# Reading a minibinder interface, swap by swap

The target is a NIPSNAP family protein from Corynebacterium.

Target sequence: MDPDQIAAFEQFARAWMRHVDEHGGTHHGYYLPAEGVSDRAESLFSFPSLAAYEQYRTLFGTHSDFIAADRIRDESECVLRYERTFMRPLLPQGH

Starting minibinder sequence: GVRLPIKDPEKFRRLVKEHGGRLPLPVMTYLFSDRIYRLVNKRLEEDKDGNIYVVLDYIDLSN

Here is the predicted structure of the unmutated complex.
């Protein structure tokens, strides 16, 4: 990505971090590629329950803040594809 | 692999314990090129200091 595309992606990322936090989730951050080594970015967020996540998802495509953030990404043309994957956390039993 | 730290690991542990396997953890991947990657492993790791990481392992299939 060139510098203008990096800046636009960062603006998009900051908007999404704020929106997730404002809507009941926790955004753990965006992880941008190291210079020249990777052409991927990753982001991670969580919600306190499935119900909270499902409520949050009703805002996609309809809430003006989310639409505005997505416009930043789209206008920069830096993102060719994106994928969403879900994990179910399993941690070691506490001792 | 890519290691993604979890903010506030103690709060995250409590949420996992309280909600078990019903706590969704979405990961978004953004691709800036036409390369094709396959996610071949995803897991949680915990270090000795109690930090929690989501670890993602990819292979490049773009031949």
């Amino acid at each position: 990505m060139d510098p203008d595309q990096i800046a636009a992606f960062e603006q998009f990322a900051r908007a999404w971090m704020r929106h997730v936090d404002e809507h009941g989730g926790t955004h753990h951050g965006y992880y941008l590629p190291a210079e020249g080594v990777s052409d991927r970015a990753e982001s991670l967020f969580s919600f306190p329950s499935l119900a909270a996540y499902e409520q949050y998802r009703t805002l996609f495509g309809t809430h003006s803040d989310f639409i505005a953030a997505d416009r930043i990404r789209d206008e920069s043309e830096c993102v060719l594809r994106y994928e969403r994957t879900f994990m179910r956390p399993l941690l070691p039993q506490g001792h | 692999g890519v290691r993604l730290p979890i903010k506030d690991p103690e709060k995250f542990r409590r949420l996992v314990k309280e909600h078990g396997g019903r706590l969704p953890l979405p990961v978004m991947t953004y691709l800036f090129s036409d390369r094709i990657y396959r996610l071949v492993n995803k897991r949680l790791e915990e270090d000795k200091d109690g930090n929690i990481y989501v670890v993602l392992d990819y292979i490049d299939l773009s031949n």

All structures and binding effects described here are model predictions, not experimental measurements.

## The binder's first strand and helix

The first candidate makes the swap F12V in the binder's helix, and computed binding goes down. Phenylalanine rests against target P89 and L91, whereas valine only grazes target H28. The smaller side chain probably cannot reach that nonpolar patch, and the starting sequence remains the working design.

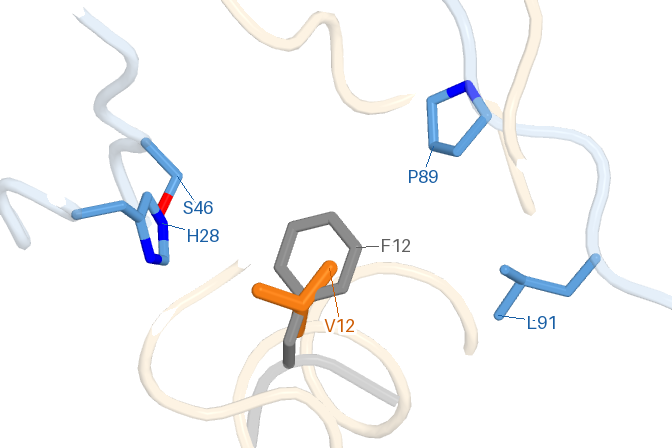
F12V near target H28, P89 and L91, with the old side chain gray, the new one orange and target residues blue. Each close-up shows one of several predicted models, with close polar atoms joined by dashes; only those that persist from model to model count as bonds in the text.

I6L, in the loop after the binder's first strand, is predicted to bind more tightly and enters the working design. Isoleucine lies against target H28 and L44, while leucine only brushes these and Y31, so the contacts do not explain the gain.

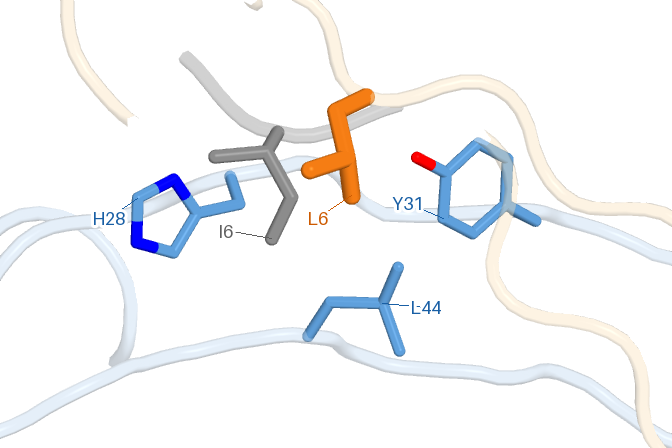
I6L beside target H28, Y31 and L44.

With P5F in the first strand, predicted binding is far weaker. Proline touches target Y31 and hydrogen-bonds to it through the backbone, but the variant cannot be placed reliably on the target. Proline stays.

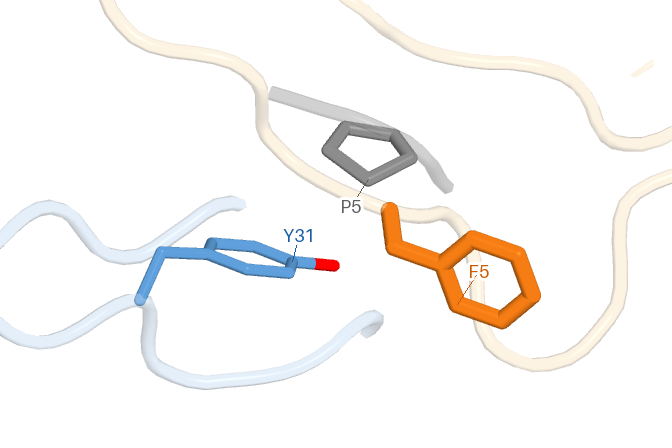
P5F beside target Y31.

## The binder's second strand and neighboring loops

L31N, in the second strand, leaves computed binding about the same and is not adopted. Asparagine gives up contact with target R40 but keeps the backbone hydrogen bonds to target L80 and R81, which may matter more here than the side chain.

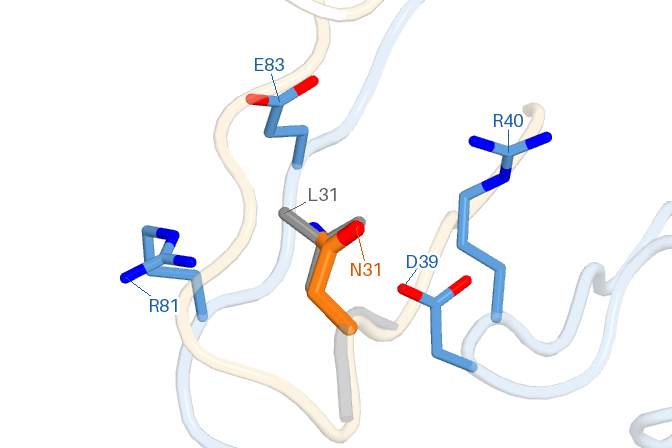
L31N among target D39, R40, R81 and E83.

A candidate combining R22G, P26E, Y30Q and L31N is superior by the score, and all four swaps join the working design. Binder E26 keeps its backbone bond to target F45 while adding a hydrogen bond to target Y53 and a salt bridge to R84. Binder Q30 packs less widely than tyrosine did, but its amide hydrogen-bonds to target Y30. Loop position 22 hardly meets the target either way.

The new polar partnerships are a plausible source of the gain, since L31N alone changes little, but no single swap can take the credit.

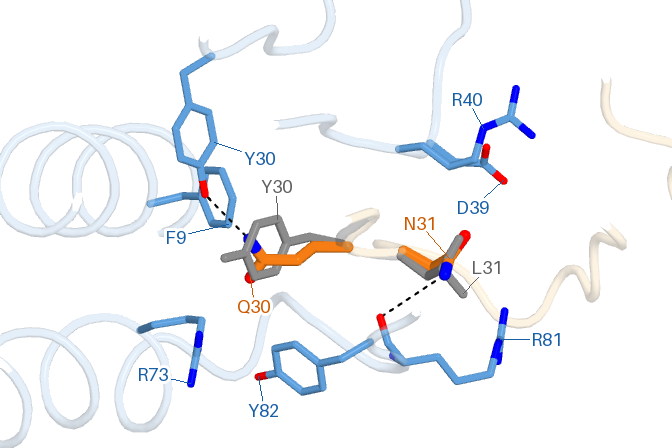
Y30Q and L31N with target F9, Y30, R40, R81 and Y82.

Together, P5R, H19E, P24V and F32P weaken predicted binding and are dropped. The binder shifts, and its position 24 trades a backbone bond with target F47 for one with F45. Binder R5 keeps its bond to target Y31, while helix residue E19 loosens against target P48. Binder F32 had filled a pocket that includes target F9, P33, A41 and V79; proline leaves it largely empty and has no backbone NH to offer target D39. Any of these changes could contribute.

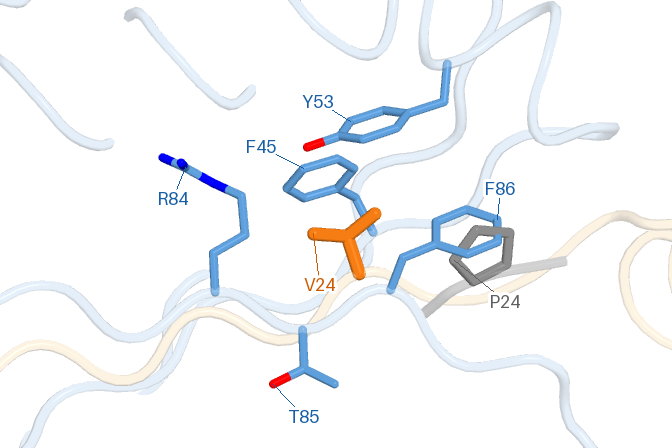
P24V near target F45, Y53, R84 and F86, with the old binder laid onto the new pose.

## Along target H28, Y31 and D39 to E42

The candidate carrying L4W, F12Y, S33H and I36W is far inferior by the score and is set aside. On the binder's first strand, W4 spreads over more target surface than leucine, now reaching H28 and S43. However, binder Y12 only skims target P89, and H33 loses serine's hydrogen bonds to target D39 and R81 while gaining one to M1. Binder W36 still touches target R81. The cause is not isolated, but a broader footprint at one position does not ensure a better prediction.

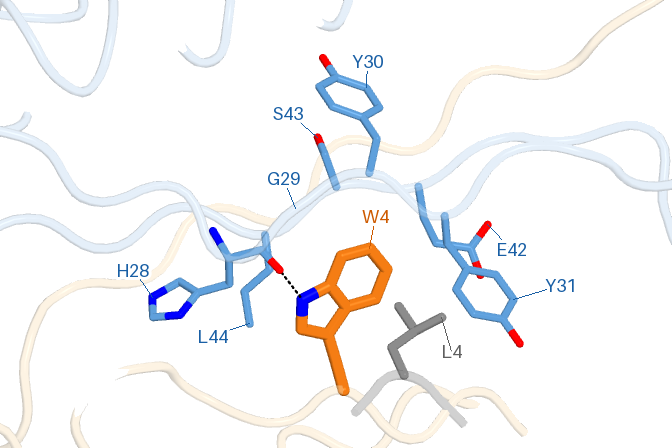
L4W against target H28, Y31, E42 and L44.

Pairing K7G in the first loop with L56E in the fourth strand sends computed binding sharply down, so neither is kept. Binder K7 had hydrogen-bonded to target H27 and H28, and L56 had touched target E42. The variant has no dependable placement. Glycine may loosen the loop, or glutamate may repel target E42, but both ideas are conjecture.

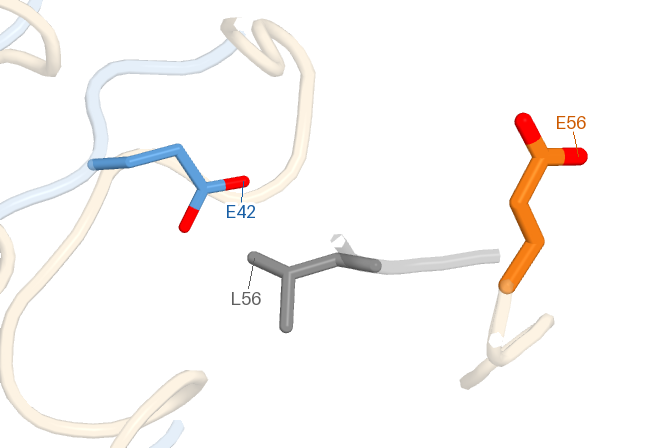
L56E beside target E42, with the variant laid onto the earlier design's pose.

Y37M, in the third strand, is roughly level by the score, and tyrosine stays. Methionine loses the hydrogen bond to target D39 and only brushes target R40, suggesting that these contacts contribute little.

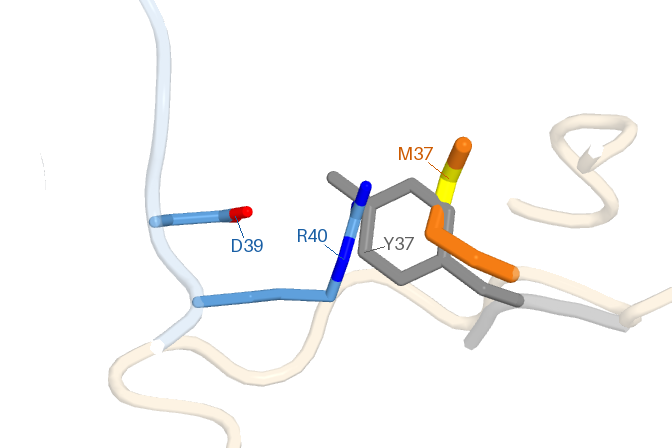
Y37M beside target D39 and R40.

P5F combined with K7Q gives stronger predicted binding, and both enter the working design. Binder F5 and Q7 preserve backbone bonds to target Y31 and H28, respectively. The contacts with target H27 disappear, while binder L6 settles against target L44.

These contacts do not clearly explain why P5F fares so differently from before. Either K7Q or the four swaps adopted in between could be responsible: a swap's effect depends on the sequence around it.

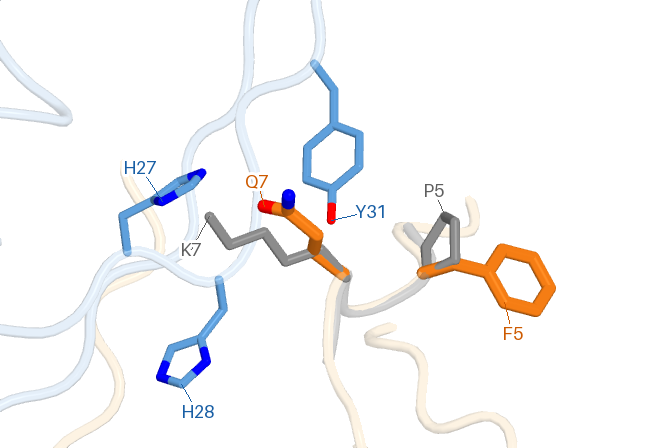
K7Q and P5F alongside target H27, H28 and Y31.

Y58Q, in the fourth strand, is predicted to bind more weakly and is not retained. Tyrosine lies against target R40 and hydrogen-bonds to target E42, whereas glutamine offers only a hydrogen bond to R40. The ring and its hydroxyl probably serve this charged pair better than a flexible amide does.

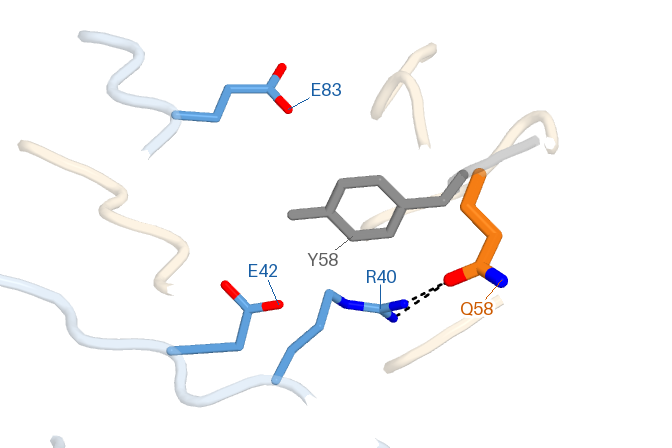
Y58Q near target R40, E42 and E83.

## The paired backbone and the pocket around binder F32

With G21A and M28P, computed binding falls steeply, and the working design stands. Binder position 21 remains a loop residue at the fringe of the interface. In the second strand, P28 keeps a backbone bond to target S43 but exchanges methionine's contacts with target Y82 and R84 for S43 and F45. Proline's constrained backbone may distort the strand, though its effect is not separated from that of G21A.

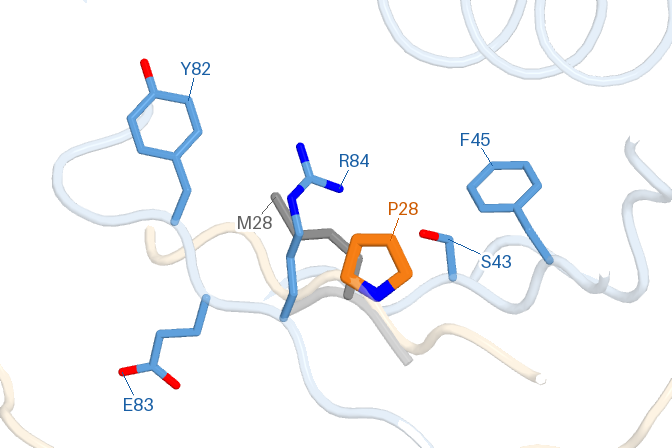
M28P among target S43, F45, Y82 and R84.

F32Y, in the loop after that strand, makes predicted binding much weaker and is rejected. Tyrosine preserves the backbone bond to target D39 but loses phenylalanine's contacts with target F9, A41 and C78. The only addition is a hydroxyl, so this largely nonpolar pocket seems to lack either room or a polar partner for it.

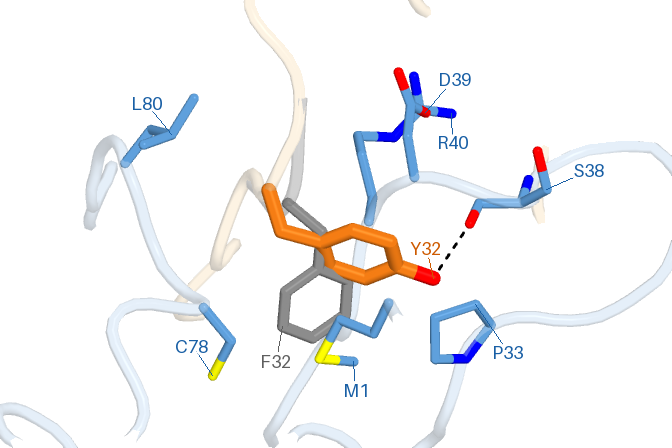
F32Y with target M1, P33, D39, R40 and C78.

N31P is far inferior by the score, so asparagine remains. Proline keeps the backbone bond to target L80 but loses the one to R81. Leucine and asparagine make both bonds and perform alike, which points to proline's missing NH or its rigidity as the likely problem.

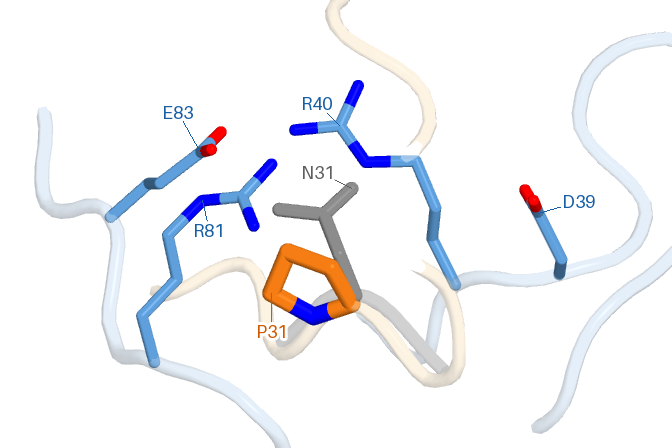
N31P near target D39, R40, R81 and E83.

The combination of V2I, K17R, L23V and V27Y is predicted to bind much more weakly and is discarded. Binder position 2 stays marginal, and helix position 17 has no stable target contact. In the loop, binder V23 loses leucine's firm contact with target S46. In the second strand, Y27 keeps valine's target partners L44, T85 and M87. Its bulk might disturb nearby packing, as binder L25 loses target L44, but the contacts single out no cause.

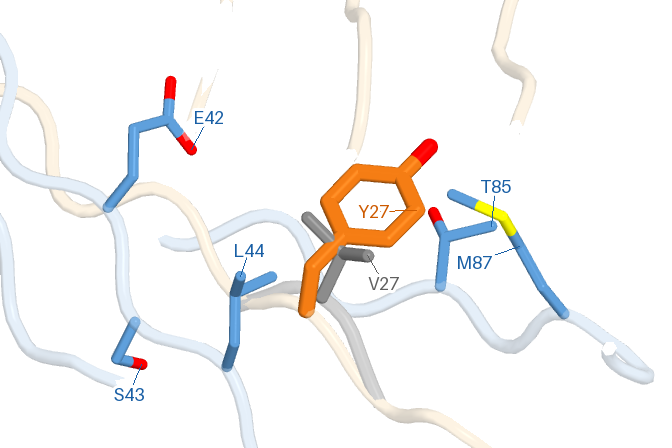
V27Y against target L44, T85 and M87.

F32I together with I52F brings a large drop in computed binding, and neither carries forward. Binder F52, in the fourth strand, still meets target L91. Binder I32 keeps its backbone bond but no longer reaches target F9, R40, A41, C78 or V79. Poorer filling of the pocket fits the other swaps at position 32, although I52F may share the blame.

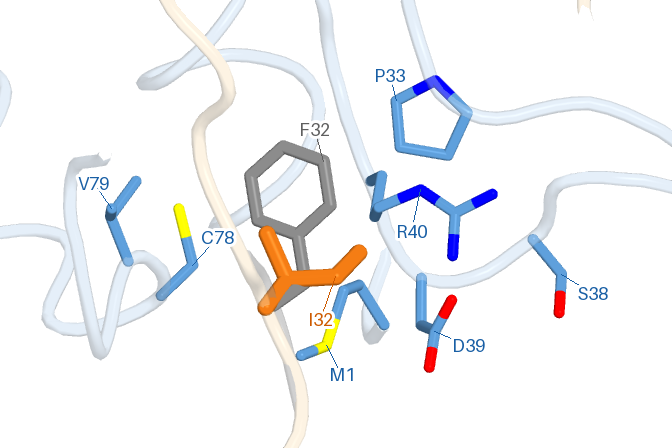
F32I with target M1, P33, D39, C78 and V79.

## The interface as a whole

The best design carries P5F, I6L, K7Q, R22G, P26E, Y30Q and L31N. It is predicted to bind far more tightly than the starting design, with a confidently modelled interface.

Final sequence: GVRLFLQDPEKFRRLVKEHGGGLPLEVMTQNFSDRIYRLVNKRLEEDKDGNIYVVLDYIDLSN

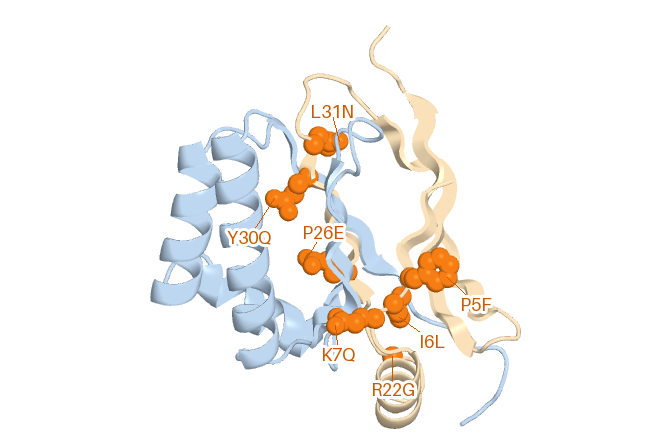
The final complex, with the target pale blue, the binder pale orange and side chains that differ from the start as orange spheres.

The predictions favor a binder whose residues 25 to 31 form a strand hydrogen-bonded to target backbone on both sides. They favor methionine at 28 and compact valine at 27, though both were changed only in combinations. Glutamate at 26 and glutamine at 30, adopted together, suit the polar groups of target Y53, R84 and Y30. Binder position 31 accepts leucine or asparagine, but proline is best avoided there and probably at 28.

Beyond the strand, the predictions favor phenylalanine at binder position 32, where even tyrosine is costly. They also prefer binder F12 against target P89 and L91, and binder Y58 beside target R40 and E42, while position 37 tolerates methionine. Near the binder's N-terminus, they favor L6 and backbone bonds to target H28 and Y31, with F5 supported only alongside Q7 and the other adopted swaps. Glycine at 7 paired with glutamate at 56 is disfavored.